Mutating a minibinder against a fungal FMN reductase-like protein

The target was an NADPH-dependent FMN reductase-like domain-containing protein from Dikarya: MSAPKVAIVIYSMYGHVAKHEILAKMHAPPKGDYPLLAPVDLVKFDAFLFGIPTRYGNFPAQWKTFWDATGGLWASGGLWGKQAGLFISTSGLGGGQESTAIAAMSTLTHHGISYVPLGYKPAFGQLSSLDEAHGGSPWGAGTLTKADGSRFPSPLELEIATIQGKTFWERVASKAA

The starting design was a 66-residue minibinder: GKYIYQLSDNITLIVDVDDDDDDDDEDTDVTYIFIFKVGGDVLVASIHAKKKDADNVVPAQMDTNQ

Predicted structure:
């Protein structure tokens, strides 16, 4: 019955950490700093959504650097049985949102982390739409950003991410008992 | 109602609440949408949870400096 602890994790460019006071009246996000997670800190969570930008159809060097430091966790099974989903960005169509996700899954598998797909069932109309260019795939939510990152997420991309967040939480919360 | 927070130059959070914000908001469904802008990358993720579980949803960054 207890709720799972879920991290939403992106890479950091230079260890940049911004501390913000959130002045929400009623519906504040989780309190505290937005932490830098060393690999060992992953054990504190039940589940993850990992955000991965693409570089040449693959993950960036920062992803690899982080996971290369996880040998101790691998040996001890420190992440065994935890759950993870993915969300991806690419500059344009054909930029490797699926190949990047597939490449990242090998590390999850070696740690015994269960992959949680988005899939088509919850988002069939959204994912299959050809009415506009959009990120997102059965592998997870996604964005098409242009080369300079100037395209903000479209309403369709936000809807796909929202569906992923809902189905991911439902999956993870049902397991956390 | 939707509430938008700029958590940093790089992180926007949208909080979408299904119910009233009065005394019974413990069981209120909340959608958290995170827009991350890191360098030239823009990523979007979401979590849908009960308001009482908000402390269990933690945006974070990979520490690659060690």
């Amino acid at each position: 019955m207890s709720a799972p602890k879920v991290a939403i994790v992106i890479y950091s460019m230079y260890g940049h950490v911004a501390k913000h006071e959130i002045l929400a009246k009623m519906h504040a996000p989780p309190k505290g700093d937005y932490p830098l997670l060393a690999p060992v800190d992953l054990v504190k969570f039940d589940a993850f959504l990992f955000g991965i930008p693409t570089r040449y159809g693959n993950f960036p060097a920062q992803w690899k650097t982080f996971w290369d430091a996880t040998g101790g966790l691998w040996a001890s099974g420190g992440l065994w049985g935890k759950q993870a989903g993915l969300f991806i960005s690419t500059s344009g169509l054909g930029g490797g949102q699926e190949s990047t996700a597939i490449a990242a899954m090998s590390t999850l598998t070696h740690h015994g982390i269960s992959y949680v797909p988005l899939g088509y069932k919850p988002a069939f109309g959204q994912l299959s739409s050809l009415d506009e260019a959009h990120g997102g795939s059965p592998w997870g939510a996604g964005t098409l950003t242009k080369a300079d990152g100037s395209r903000f997420p479209s309403p369709l991309e936000l809807e796909i991410a929202t569906i992923q967040g809902k189905t991911f939480w439902e999956r993870v919360a049902s397991k956390a008992a | 109602g939707k509430y938008i927070y700029q958590l940093s130059d790089n992180i926007t959070l949208i909080v979408d609440v299904d119910d009233d914000d009065d005394d019974d908001d413990e069981d209120t469904d909340v959608t958290y949408i995170f827009i991350f802008k890191v360098g030239g990358d823009v990523l979007v993720a979401s979590i849908h949870a009960k308001k009482k579980d908000a402390d269990n949803v933690v945006p974070a960054q990979m520490d690659t400096n060690q």

The site centered on the target's hydrophobic strand residues, including I8, I10 and F87, and the helices and loops around them. Binder strand 4 (residues 41 to 47) ran from the target's R55 past F87 to W169. Binder strand 5 (residues 57 to 62) paired through backbone hydrogen bonds with the target's V6, I8 and I10.

All structures and binding effects here were inferred by computation, not observed. Each round mutated the best binder so far, called the parent, and was compared with it.

Round 1 combined S46→E and A60→M and was predicted to bind far worse. The glutamate pressed against the target's A161 and hydrogen-bonded to T162, where serine had only grazed the helix. The methionine kept the strand pairing and reached the target's F45, but binder V38 lost its hold on target Y11. One or both larger side chains may have crowded the interface.

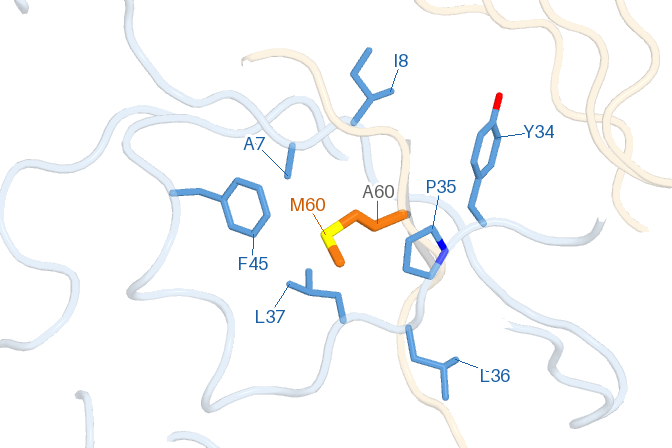
A60→M near the target's P35, L37 and F45, with the old side chain gray, the new one orange and target residues blue. Only one of the repeated predictions is pictured each time, with dashes for its possible hydrogen bonds; the description keeps to bonds found in a majority of the models.

In round 2, D41→S and I47→A were predicted to weaken binding. Serine gained a hydrogen bond to the target's S89 but gave up aspartate's salt bridge with R55 and hydrogen bond to Y11. Isoleucine had nestled among the target's I8, L49, F168 and W169, whereas alanine reached only I8. Either the lost charge pair or the thinner packing could have been responsible.

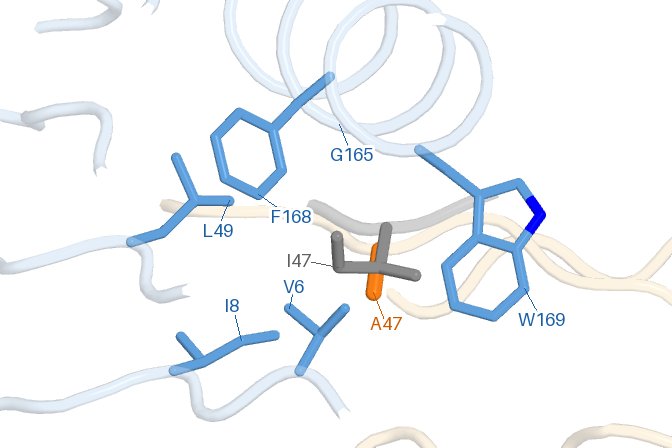
I47→A among the target's I8, L49, F168 and W169.

Round 3 tried Y3→H, D55→N and M62→F, leaving predicted affinity about the same. Phenylalanine met the same target residues as methionine, including V9, F50, W63 and F66, suggesting that this pocket accepted either large hydrophobic side chain. Position 3 lost its contact with the target's H27, and the new asparagine made no lasting contact.

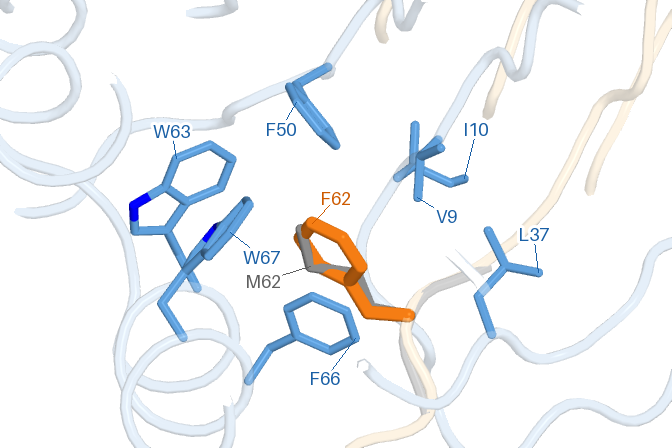
M62→F beside the target's V9, F50, W63 and F66.

With Y3→S, I47→V and P59→Q, round 4 was predicted to bind more weakly. Valine, though only one carbon smaller than isoleucine, retained just the target's I8. Serine let go of target H27, and glutamine added target I22. Since losing H27 had been tolerated in round 3, the shorter residue at 47 was a plausible cause.

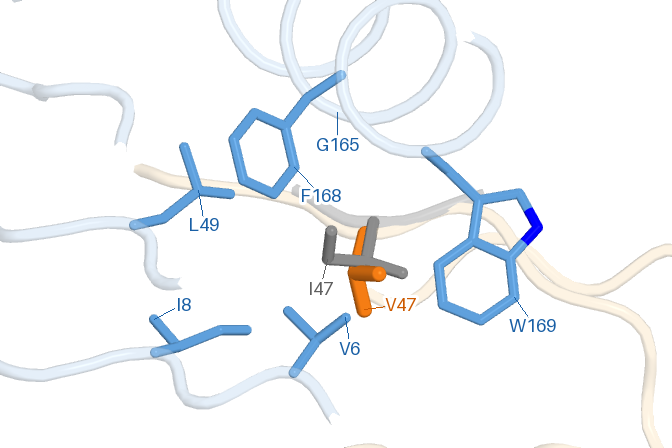
I47→V with the target's I8, L49, F168 and W169.

Round 5 introduced S46→A, A49→P and P59→V, and predicted affinity increased. Alanine brushed the target's helix as serine had, and the new proline stayed against target W169. Position 59 shifted from the target's Y34 to I8, which binder V57 also picked up. Valine generally suits a strand better than proline does, so it may have steadied strand 5, though its effect was not isolated. All three mutations were carried forward.

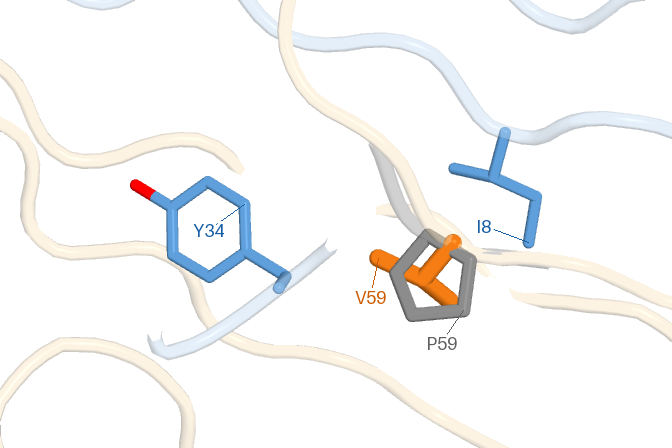
P59→V next to the target's I8 and Y34.

Round 6 paired I35→Y with A60→W and was predicted to impair binding. Tyrosine kept the target's F152 and P153 but lost L158. Tryptophan preserved the backbone pairing while trading the target's P35 for its L36, L37, D41 and F45, and binder V42 and V44 shed contacts. As in round 1, bulk at 60 may have disturbed the fit elsewhere.

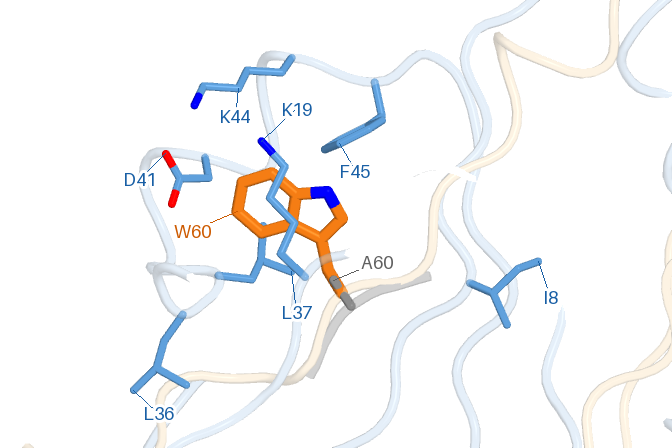
A60→W near the target's L36, L37, D41 and F45.

Round 7 paired L43→Y with H48→T and was predicted to strengthen binding. Like leucine, tyrosine lay against the target's G51, I52 and F87, but it also reached P53 and hydrogen-bonded to the backbone of Y11. Its ring and hydroxyl seemed suited to a greasy pocket with a polar edge. Threonine kept histidine's contact with target K166 and added a backbone hydrogen bond to G165. Either could have contributed, and both joined the parent.

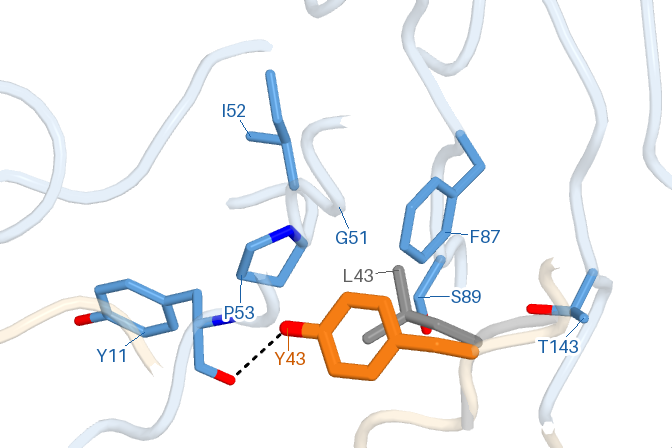
L43→Y among the target's Y11, G51, P53 and F87.

Round 8 brought V42→I, Y43→V and Q66→I, and predicted affinity decreased. Valine at 43 touched only the target's G51 and F87, probably leaving the pocket underfilled. Isoleucine at 42 lost target G149 and a backbone hydrogen bond to S89. New packing from the binder's last residue onto the target's F66 and A69 apparently did not compensate.

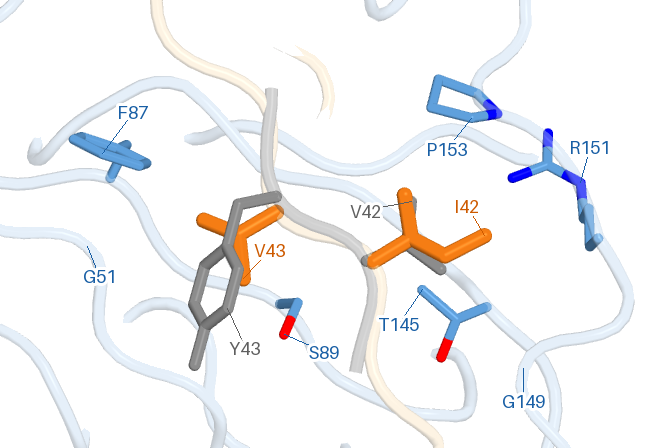
V42→I and Y43→V with the target's G51, F87, T145 and P153.

In round 9, I33→T and Y43→L made little difference to predicted binding. Position 33 remained at the fringe of the interface. Leucine gave up the hydrogen bond to target Y11 but covered G51, F87, I88 and S89, while binder F36 regained the target's I8 and F87. Tyrosine's hydrogen bond therefore looked dispensable.

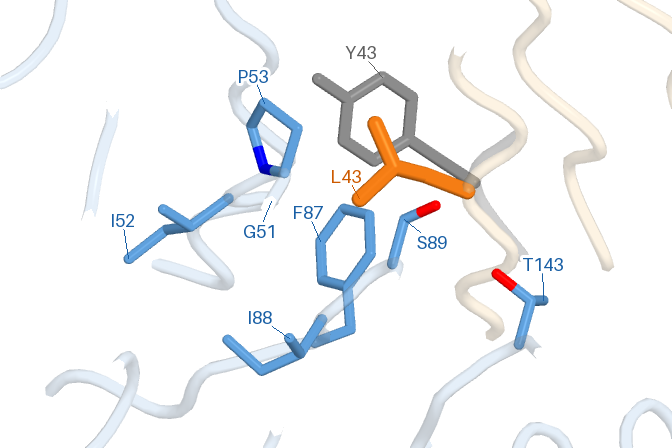
Y43→L beside the target's G51, F87, I88 and S89.

Round 10, with Y5→F and Y43→V, was predicted to bind far more weakly. Neither residue at 5 held a steady contact with the target. Valine at 43 again lost the target's Y11, I52, P53 and S89. Set beside the tolerated leucine, this suggested that the pocket needed a side chain long enough to fill it.

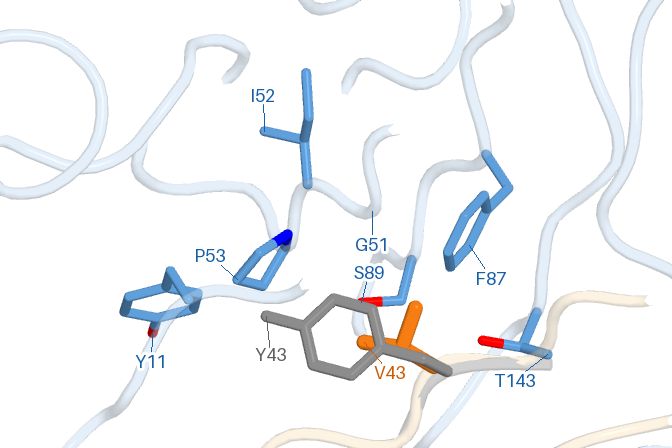
Y43→V among the target's Y11, G51, I52 and F87.

D41→M and T48→Y, in round 11, were predicted to impair binding greatly. Methionine still touched the target's P53 but, being uncharged, could not form the salt bridge with R55. Tyrosine stayed on target K166 without the backbone hydrogen bond to G165. The result echoed round 2 in pointing to the aspartate, although neither round changed it alone.

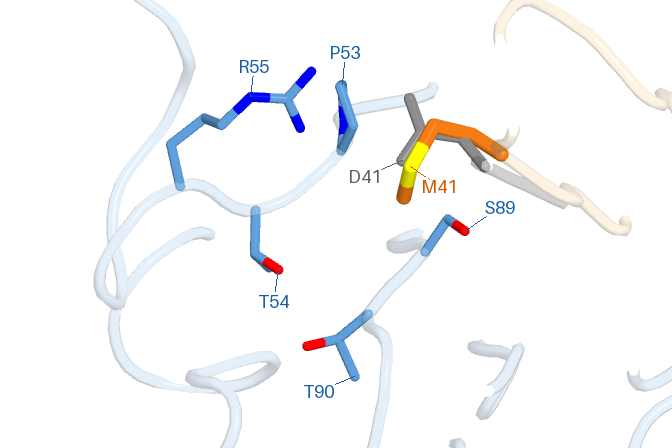
D41→M near the target's P53, R55 and S89.

Round 12 tested D18→E, V38→I and Y43→L and was predicted to bind about as well as the parent. Position 18 stayed out of the interface, and position 38 moved from the target's S12 to Y11 and M13. Leucine lay against the target's Y11, I52 and F87, among others, again appearing to fill the pocket adequately.

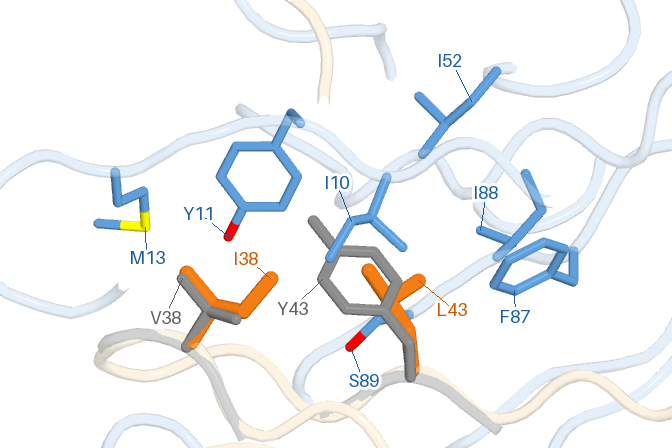
Y43→L and V38→I with the target's Y11, M13, I52 and F87.

After P49→V, D53→N and A60→N in round 13, predicted affinity was essentially unchanged. Positions 49 and 53 both stayed on the target's W169. Asparagine at 60 lost target P35 but kept L37 and the strand pairing, so a modest increase in size seemed acceptable. Binder T48 lost its hydrogen bond to target G165, which argued against that bond being essential.

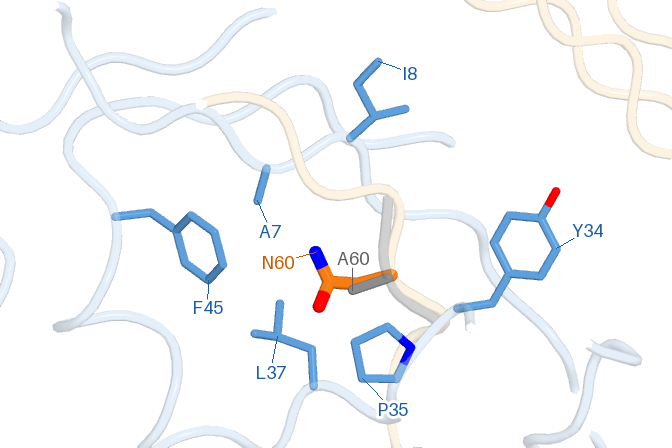
A60→N beside the target's I8, P35 and L37.

Round 14 combined Y43→L and T64→I, with no clear change in predicted binding. Leucine once more packed around the target's F87 without bonding to Y11. Isoleucine at 64 kept target Q62 and exchanged Y11 for T65 and F66, a different footprint with no evident net benefit.

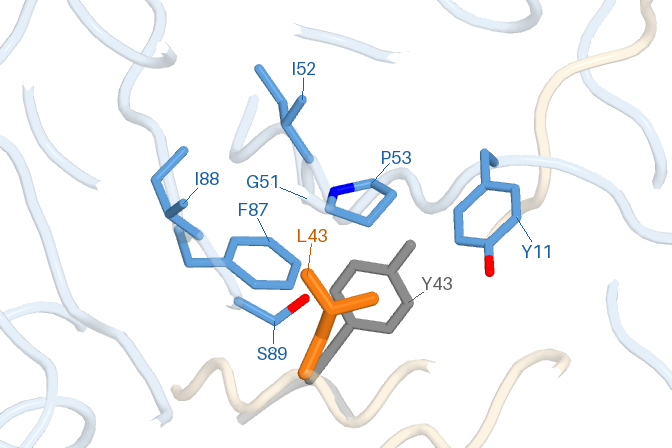
Y43→L near the target's G51, I52, F87 and I88.

E26→P and V38→I left predicted affinity about level in round 15. Position 26 sat in a loop that did not engage the target before or after. Isoleucine at 38 kept the target's S12 and added V17, but the extra contact brought no apparent gain.

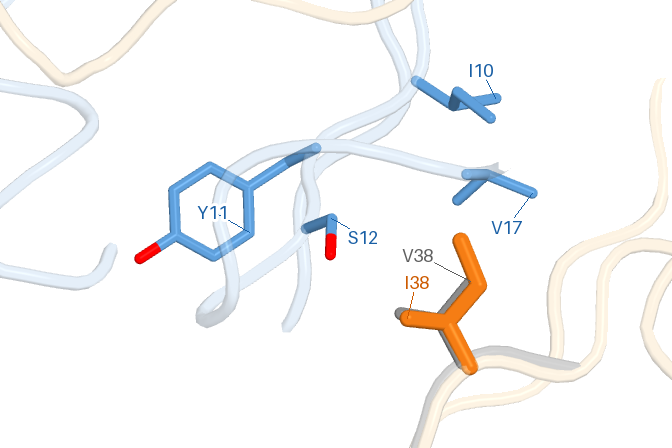
V38→I next to the target's Y11, S12 and V17.

Round 16 made I11→V and D18→E and was predicted to bind much like the parent. Valine, in binder strand 2, settled against the target's Y34, which isoleucine had only skimmed. Position 18 again made no steady contact, so both conservative swaps appeared peripheral.

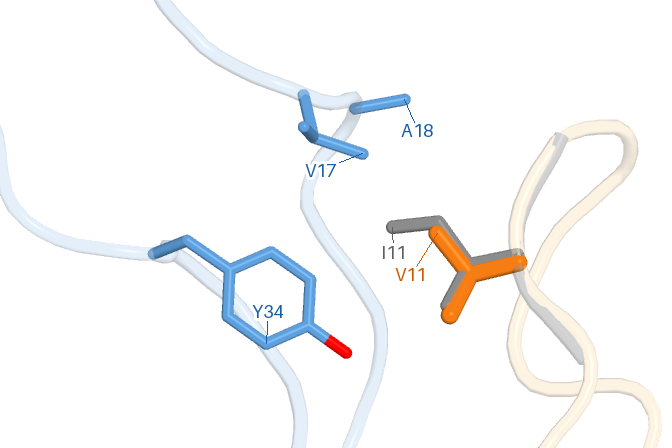
I11→V with the target's V17, A18 and Y34.

In round 17, F36→A, K37→N and A46→V were predicted to weaken binding sharply. Alanine removed the ring that had rested on the target's I10, while asparagine gained a hydrogen bond to the backbone of target G149. Valine pressed onto the target's A161, T162 and G165, which alanine had just brushed. Lost packing at 36, crowding at 46, or both could explain the drop.

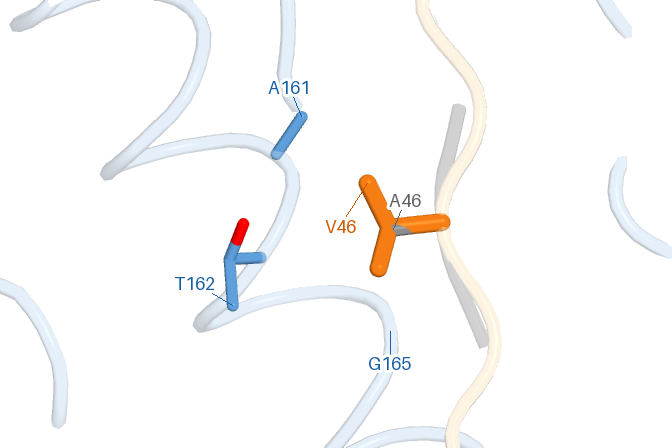
A46→V against the target's A161, T162 and G165.

The best design overall came from round 7. It carried L43→Y, S46→A, H48→T, A49→P and P59→V, had a confidently modelled interface, and was predicted to bind better than the start.

Its sequence was: GKYIYQLSDNITLIVDVDDDDDDDDEDTDVTYIFIFKVGGDVYVAAITPKKKDADNVVVAQMDTNQ

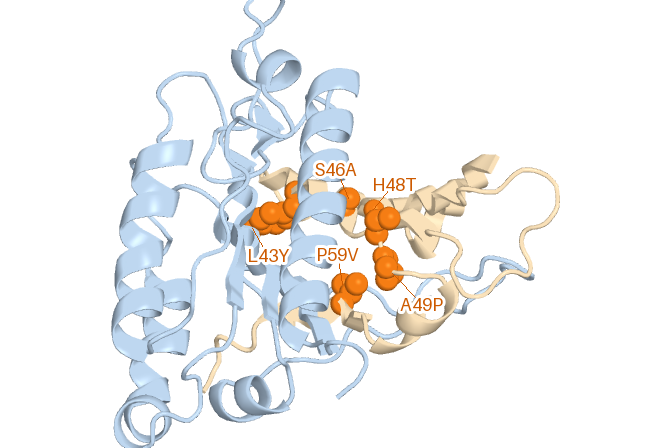
The final complex, with the target pale blue, the binder pale orange and side chains that differ from the start as orange spheres.

For this target, the predictions favored a binder anchored by strands 4 and 5. In strand 4, that meant aspartate at 41 facing the target's R55, tyrosine or leucine at 43 filling the pocket by target F87, a small residue at 46 against the target's helix, and isoleucine at 47 spanning target I8 and W169. Threonine and proline followed at 48 and 49. In strand 5, they favored intact backbone pairing, valine at 59, a compact residue at 60, and methionine or phenylalanine at 62 in the target's aromatic pocket.

Designs were predicted to bind worse when they lost the charge at 41, shortened 36, 43 or 47 to alanine or valine, enlarged 46, or put methionine or tryptophan at 60. Because mutations always came in groups, these preferences remained inferences, best supported at position 43.